An arginine projects from a helix of subunit F of an archaeal A-type ATP synthase, with a glutamate and a serine about a turn farther along. Together with a lysine-bearing helix nearby, it formed the site for the nanobody studied here. All structures and binding outcomes below came from computation, and none was measured.

Target: MAGMEIVAIGDRDTVIGFKLAGVSSAFEVDDPESAKRILKDVFQMQNVGVVIITEKLADQIRAFIERLTESADLPILIEVPDKTGPKGGPDPIQALIKKAVGIEIKI

Starting nanobody: QVQLQESGGGLVQAGGSLRLSCAASGNTFGIIAMGWYRQAPGKEREFVAGIYINGKTKYADSVKGRFTISRDNAKNTVYLQMNSLKPEDTAVYYCAVEQLSLDDDDDFYRYWGQGTQVTVSS

A model of the two together, with the target as the first chain:
Amino acid sequence: MAGMEIVAIGDRDTVIGFKLAGVSSAFEVDDPESAKRILKDVFQMQNVGVVIITEKLADQIRAFIERLTESADLPILIEVPDKTGPKGGPDPIQALIKKAVGIEIKI
Amino acid sequence: QVQLQESGGGLVQAGGSLRLSCAASGNTFGIIAMGWYRQAPGKEREFVAGIYINGKTKYADSVKGRFTISRDNAKNTVYLQMNSLKPEDTAVYYCAVEQLSLDDDDDFYRYWGQGTQVTVSS
């Protein structure tokens, strides 16, 4: 699928790490209501293939996520640990994404 | 607001078939699921069948193999084909829609039709 985007949602350190790894849309969020708002938008977009969210945020909105992901084939939702930050650099973030979805991100 | 109009109910003998329809109109953006519930006299409303926007279906155990839910995306219409009907299927059948809420305080809204009577005689 050409042109499919990746969206990331998480804390500051995680977002910095994803931006360094080349993720085009990364949102710094520290509360569940903001995470839900972004997810509602993302699941209605036609051009998003993957959404990445930190485990801390996902745990706070588990029922909401389950309902969304049950209803749609895309985007694929991936949960990552919160400590994926700038000290890990872009290569560990890319490896985590690749391992979780089996997709190599083209940068 | 989503508005729901059911049709197709009626009286049928055991072993017979009926096809229910439900058309959604109004503000239909963000609908993620459509389905059917039923309520017999003196009982609680129970899930019958549902279909997600991606086409995935779910059925109550009591109707698996006999009922088939389908959707016409162009018409925002869901259908319930009910085969091999039994007297215990007698109930008011309600169409339901689940829609993403744009309000920050709510996650989803569920809308209900007015219901259509299905009566299965022995």

Numbering runs sequentially along each chain, without an antibody scheme. Each mutant was built on and compared with the baseline, the best design so far.

## Mutant 1: CDR2 and CDR3

With Y52G+I53V+N54T+D103A, the binder was predicted to grip the target worse. In the baseline, binder Tyr52 lay against the target's Arg67, Glu70 and Ser71, hydrogen-bonding to the first two, while binder Asn54 bonded to target Ser71 and Asp73. The other two positions made only glancing contact. The mutant could not be placed reliably, but glycine probably left a gap where the ring had been. The starting design stayed the baseline.

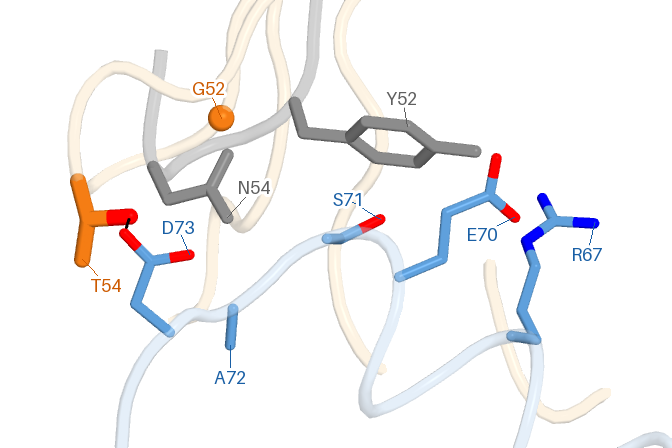
N54T and Y52G near target Arg67, Glu70, Ser71 and Asp73, with old side chains gray, new ones orange and target residues blue. The close-ups each come from a single predicted structure, whose polar contacts are dashed; the text counts only contacts that most of the models share.

## Mutant 2: CDR1 and CDR3

The binder was changed by A33L+L100V+D103L+D107G, and a large impairment of predicted binding followed. Binder Asp107 had formed a salt bridge with target Lys36 and rested against target Phe64, and glycine has no side chain for either job. Valine also shortened binder Leu100, which had touched target Gln44. Either loss could have mattered, though no dependable pose emerged to tell. The baseline stood.

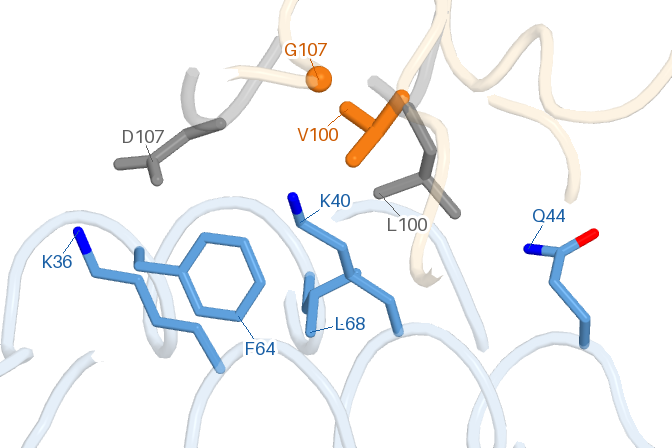
L100V and D107G overlaid on the baseline pose, near target Lys36, Gln44 and Phe64.

## Mutant 3: all three loops

Note on I32V+K56D+S101M+D107L: modelled affinity weakened sharply. Leucine kept roughly the size of binder Asp107 but lacked the charge to pair with target Lys36. Binder Lys56, which had donated a hydrogen bond to the backbone of target Glu70, became an acid that could not donate one and might repel that glutamate. The new contacts were uncertain, and the edits were dropped.

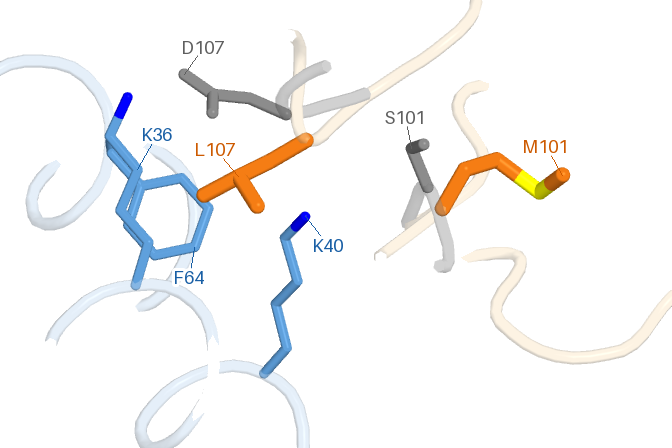
D107L and S101M overlaid on the baseline pose, near target Lys36, Lys40 and Phe64.

## Mutant 4: positions 32 and 52

The predicted outcome of I32L+Y52I for engagement of the target was a loss. Both binder residues had leaned on target Ser71. Leucine merely moved a branch at position 32, whereas isoleucine at 52 gave up tyrosine's hydrogen bonds to target Arg67 and Glu70. Perhaps nothing in this mutant made up for them, since it found no convincing placement. The baseline was kept.

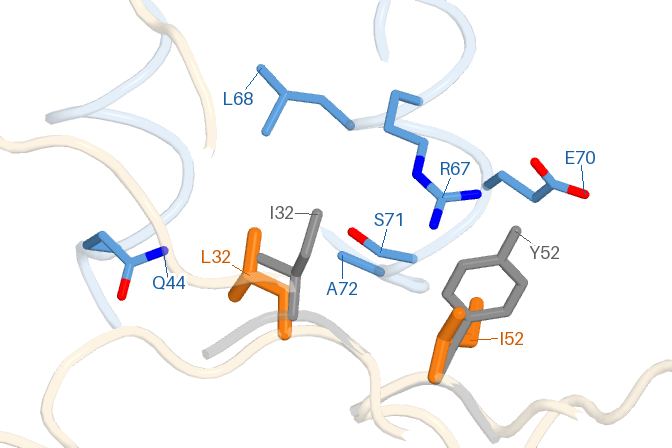
Y52I and I32L overlaid on the baseline pose, near target Arg67, Glu70 and Ser71.

## Mutant 5: positions 52 and 56

In our computational screen, Y52P+K56A was predicted to weaken binding. Both binder side chains had hydrogen-bonded to target Glu70, and neither replacement could do so. Proline may also have strained the strand leading into CDR2. With the pose unresolved, these explanations could not be separated, and neither edit was retained.

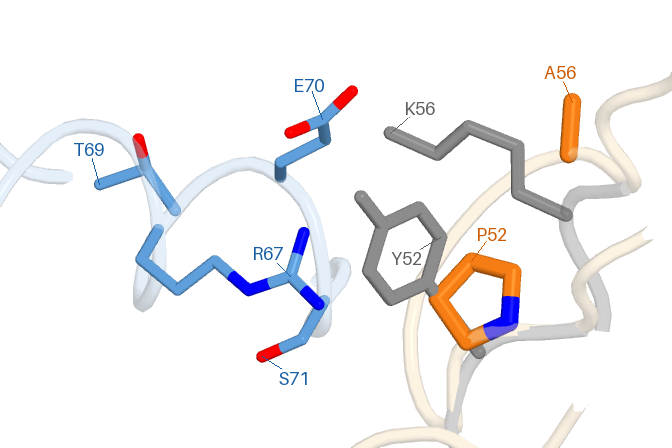
Y52P and K56A overlaid on the baseline pose, near target Arg67, Glu70 and Ser71.

## Mutant 6: CDR2 and CDR3

N54I+K58E+S101T+F108L seemed to diminish computed affinity greatly. Binder Lys58 had made a salt bridge with target Glu70, so the reversal would set acid against acid. Isoleucine removed the polar side chain of binder Asn54, and leucine shrank binder Phe108, which had covered target Phe64 and Arg67. Any of these could have contributed. The model offered no trustworthy complex, and the baseline held.

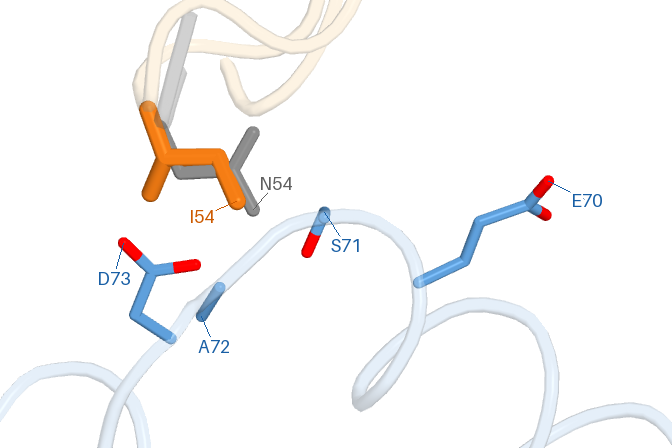
N54I overlaid on the baseline pose, near target Ser71, Ala72 and Asp73.

## Mutant 7: four CDR3 positions

With E98Y+L100I+S101E+D103L, the binder's modelled grip on the target was worse. Tyrosine could not keep the salt bridge from binder Glu98 to target Arg67, a plausible cost. Binder Ser101 had bonded to target Lys40 through its backbone, so the effect of a new side chain there was harder to judge. No clear binding geometry resulted, and the mutant was set aside.

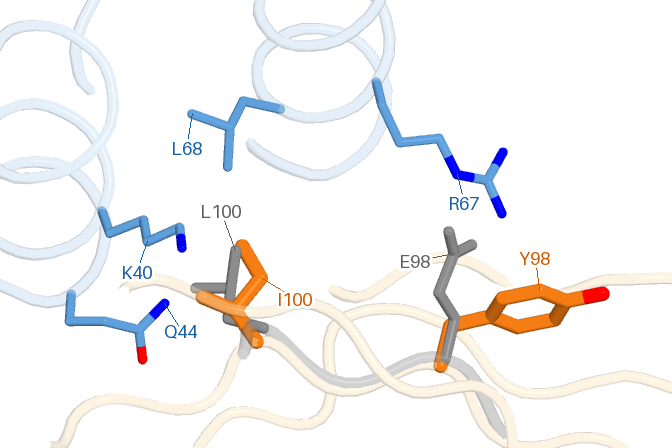
L100I and E98Y overlaid on the baseline pose, near target Gln44, Arg67 and Leu68.

## Mutant 8: all three loops

The binder was changed by F29G+I53F+D103V+D107S, and the prediction was impaired binding. Glycine removed the ring of binder Phe29 from target Gln44. Serine kept binder position 107 polar but could not form a salt bridge with target Lys36, which suggested that polarity alone might not suffice. The mutant's position on the target was uncertain, and the baseline remained.

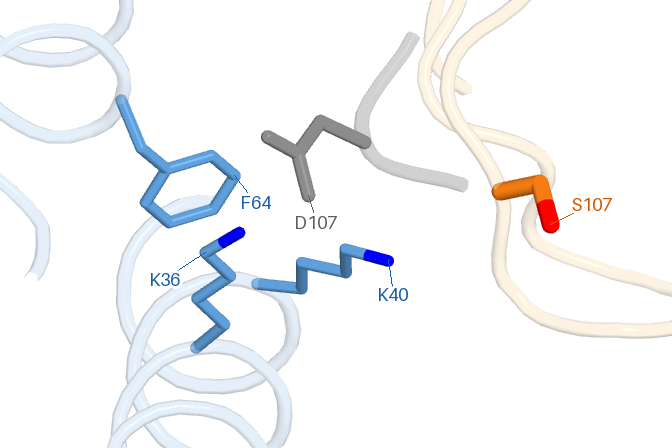
D107S overlaid on the baseline pose, near target Lys36, Lys40 and Phe64.

## Mutant 9: CDR1 and CDR3

Note on F29L+G30R+D107F+F108L: predicted affinity fell steeply. The binder lost the rings that had met target Gln44 and Phe64. A new ring at binder position 107 might have reached Phe64, but it also put an uncharged bulk beside target Lys36 in place of a salt bridge. No credible pose supported that trade, and nothing was carried forward.

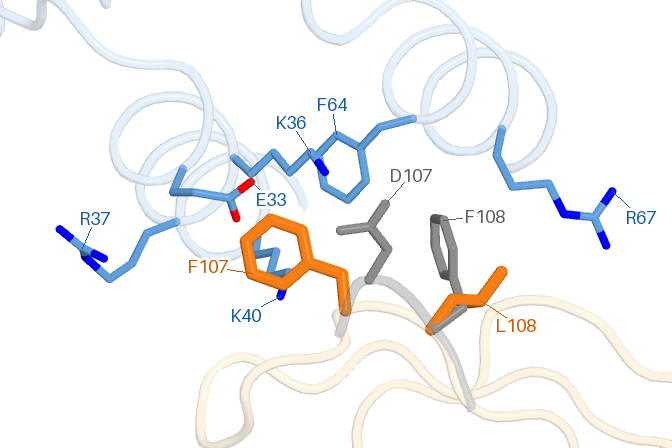
D107F and F108L overlaid on the baseline pose, near target Lys36, Phe64 and Arg67.

## Mutant 10: all three loops

For A33V+Y52V+N54L+F108W, the computed outcome for target engagement was a loss. Valine and leucine could not make the side-chain hydrogen bonds that binder Tyr52 and Asn54 had made along the target's Arg67 to Asp73 stretch. Tryptophan kept binder position 108 aromatic, though possibly too large for its place by target Phe64. The complex was poorly defined, and the baseline stayed.

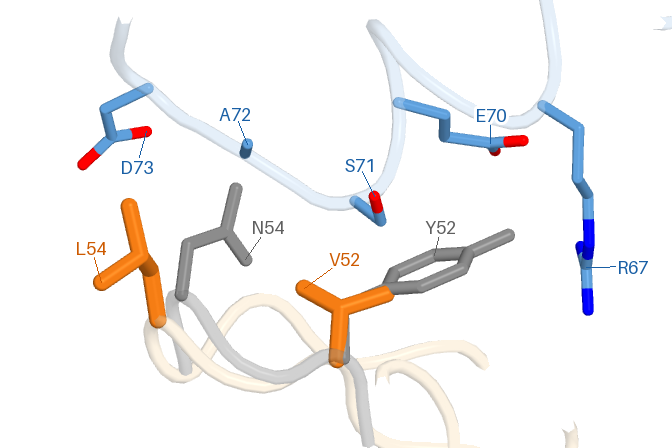
N54L and Y52V overlaid on the baseline pose, near target Arg67, Ser71 and Asp73.

## Mutant 11: four CDR3 positions

In our screen, L100D+D103H+D106T+D107F was predicted to weaken binding severely. Three binder aspartates were removed from the loop facing target Lys36 and Lys40, while a new one replaced the hydrophobic Leu100. This probably mismatched both the charged and the nonpolar parts of the surface, although no reliable pose confirmed it. The edits were discarded.

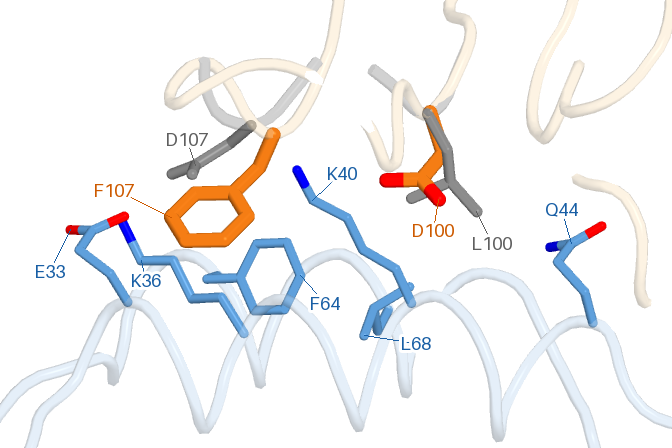
L100D and D107F overlaid on the baseline pose, near target Lys36, Lys40 and Phe64.

## Mutant 12: all three loops

F29Q+Y52E+L100F+D106Y seemed to lower modelled affinity. Glutamate at binder position 52 could in principle pair with target Arg67, but it would also lie near target Glu70. Both binder residues resting on target Gln44, Phe29 and Leu100, changed at the same time. The mutant's placement was too doubtful to assign blame, and the baseline was unchanged.

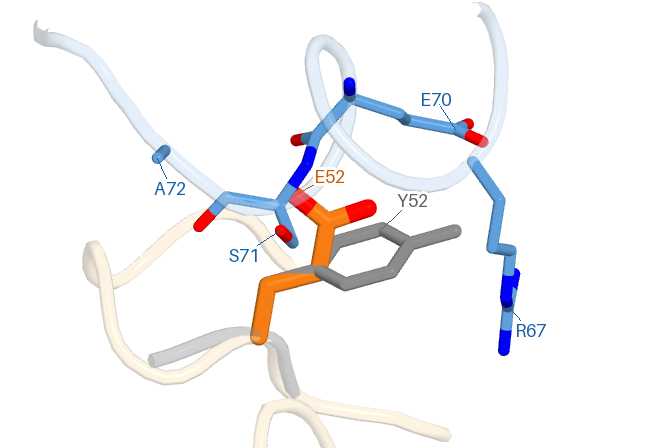
Y52E overlaid on the baseline pose, near target Arg67, Glu70 and Ser71.

## Mutant 13: positions 52 and 110

With Y52T+R110Q, the binder was predicted to grip the target far worse. Binder Arg110 had sat close to the like charge of target Arg67, and glutamine should have eased that repulsion. Threonine, however, was probably too short to reproduce the contacts of binder Tyr52. With no settled pose, the size of the drop went unexplained. The starting design was still the baseline.

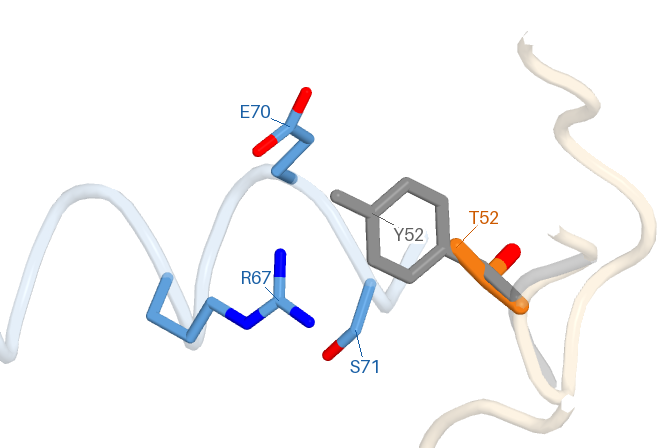
Y52T overlaid on the baseline pose, near target Arg67, Glu70 and Ser71.

## Mutant 14: all three loops

The binder was changed by I32L+Y52I+I53K+R110D, and what followed was enhanced predicted binding. Binder Asp110 formed a salt bridge with target Arg67, replacing repulsion with attraction, and the pose shifted. Binder Ile52 now rested on target Ser71, Ala72, Asp73 and Ile103, binder Leu32 kept the contact with target Ser71, and binder Lys53 made no lasting contact.

Elsewhere, binder Glu98 gained a hydrogen bond to target Ser71, binder Leu100 reached target Phe64, and binder Asp107 added a salt bridge to target Lys40. Binder Asn54 let go of target Ser71.

I32L+Y52I alone had fared worse in mutant 4, so adding I53K+R110D made the difference. The new salt bridge made R110D the likelier cause, though it was never tested alone. All four edits entered the new baseline.

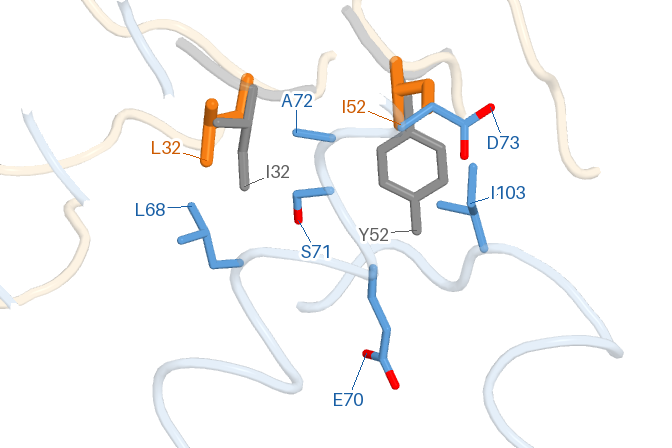
Y52I and I32L, with the old binder overlaid on the new pose, near target Ser71, Ala72, Asp73 and Ile103.

## Mutant 15: four CDR3 positions

Note on L100I+L102F+F108L+D110E: computed affinity weakened greatly. Binder Leu100 had nestled among target Lys40, Gln44, Phe64 and Leu68, and binder Phe108 against target Phe64, Arg67 and Leu68. Binder Leu102 had only grazed target Lys40. The edits at 100, 108 and 110 preserved hydrophobicity or charge, yet no firm pose emerged, suggesting that shape and reach mattered too. Mutant 14 remained the baseline.

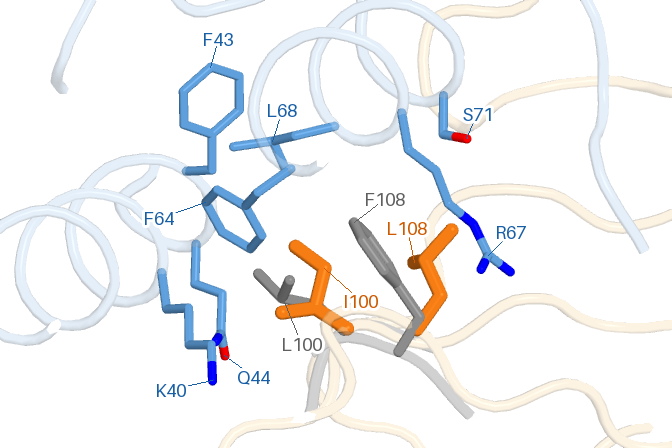
L100I and F108L overlaid on the baseline pose, near target Gln44, Phe64, Arg67 and Leu68.

## Mutant 16: positions 54 and 104

The predicted outcome of N54S+D104P for engagement of the target was a large improvement. Binder Ser54 kept the hydrogen bond to target Asp73 while giving up asparagine's packing against it. Binder Asp104 had brushed target Glu33 and Arg37, and proline brushed only Glu33. These contacts did not explain the gain. Proline may have stiffened CDR3 or removed an acid from near Glu33, but the two edits were not separated. Both were kept.

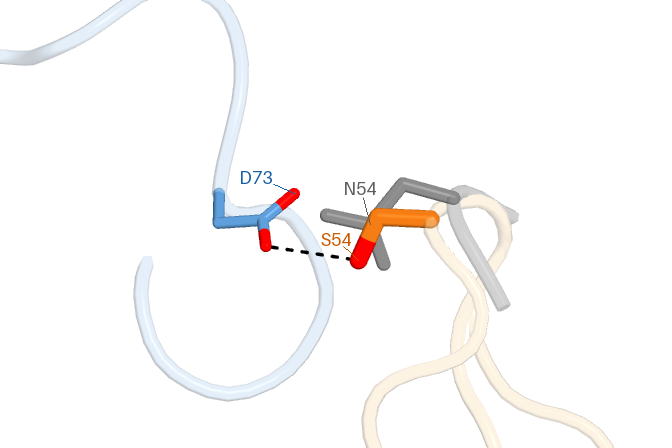
N54S beside target Asp73.

## What this target wants

The best design was mutant 16, carrying I32L+Y52I+I53K+N54S+D104P+R110D. It had a confidently modelled interface and was predicted to bind far better than the start.

Final nanobody: QVQLQESGGGLVQAGGSLRLSCAASGNTFGILAMGWYRQAPGKEREFVAGIIKSGKTKYADSVKGRFTISRDNAKNTVYLQMNSLKPEDTAVYYCAVEQLSLDPDDDFYDYWGQGTQVTVSS

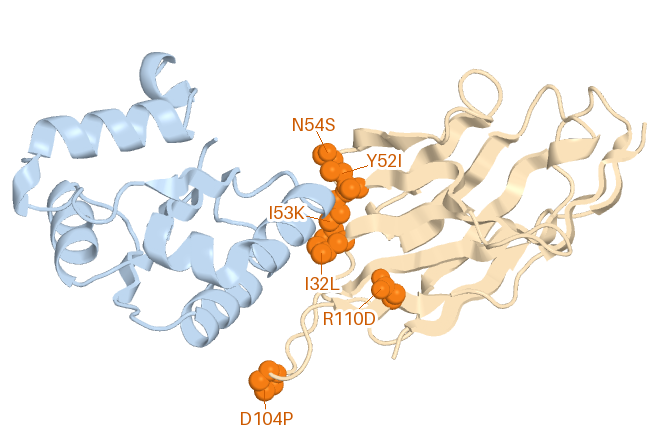
The final complex, with the target pale blue, the binder pale orange and side chains that differ from the start as orange spheres.

The predictions favored complementary charges around a hydrophobic center. On the binder, that meant acids at 98 and 110 for target Arg67, aspartate at 107 for target Lys36 and Lys40, and lysine at 58 for target Glu70. Binder Leu100 and Phe108 covered target Phe64 and Leu68, while the binder backbone at 101, 103 and 106 hydrogen-bonded to target Lys40.

At the edges, the favored binder had Phe29 and the backbone of Gly30 against target Gln44, aliphatic side chains at 32 and 52 by target Ser71, and a small hydrogen-bond donor at 54 for target Asp73. Isoleucine at 52 was favored only alongside I53K+R110D, and proline at 104 only alongside N54S.

The predictions argued against a positive charge facing target Arg67, and against replacing binder Asp107, Leu100 or Phe108, since every mutant that did so fared worse. Those mutants all carried several edits, so these cautions remain inferences about the individual positions.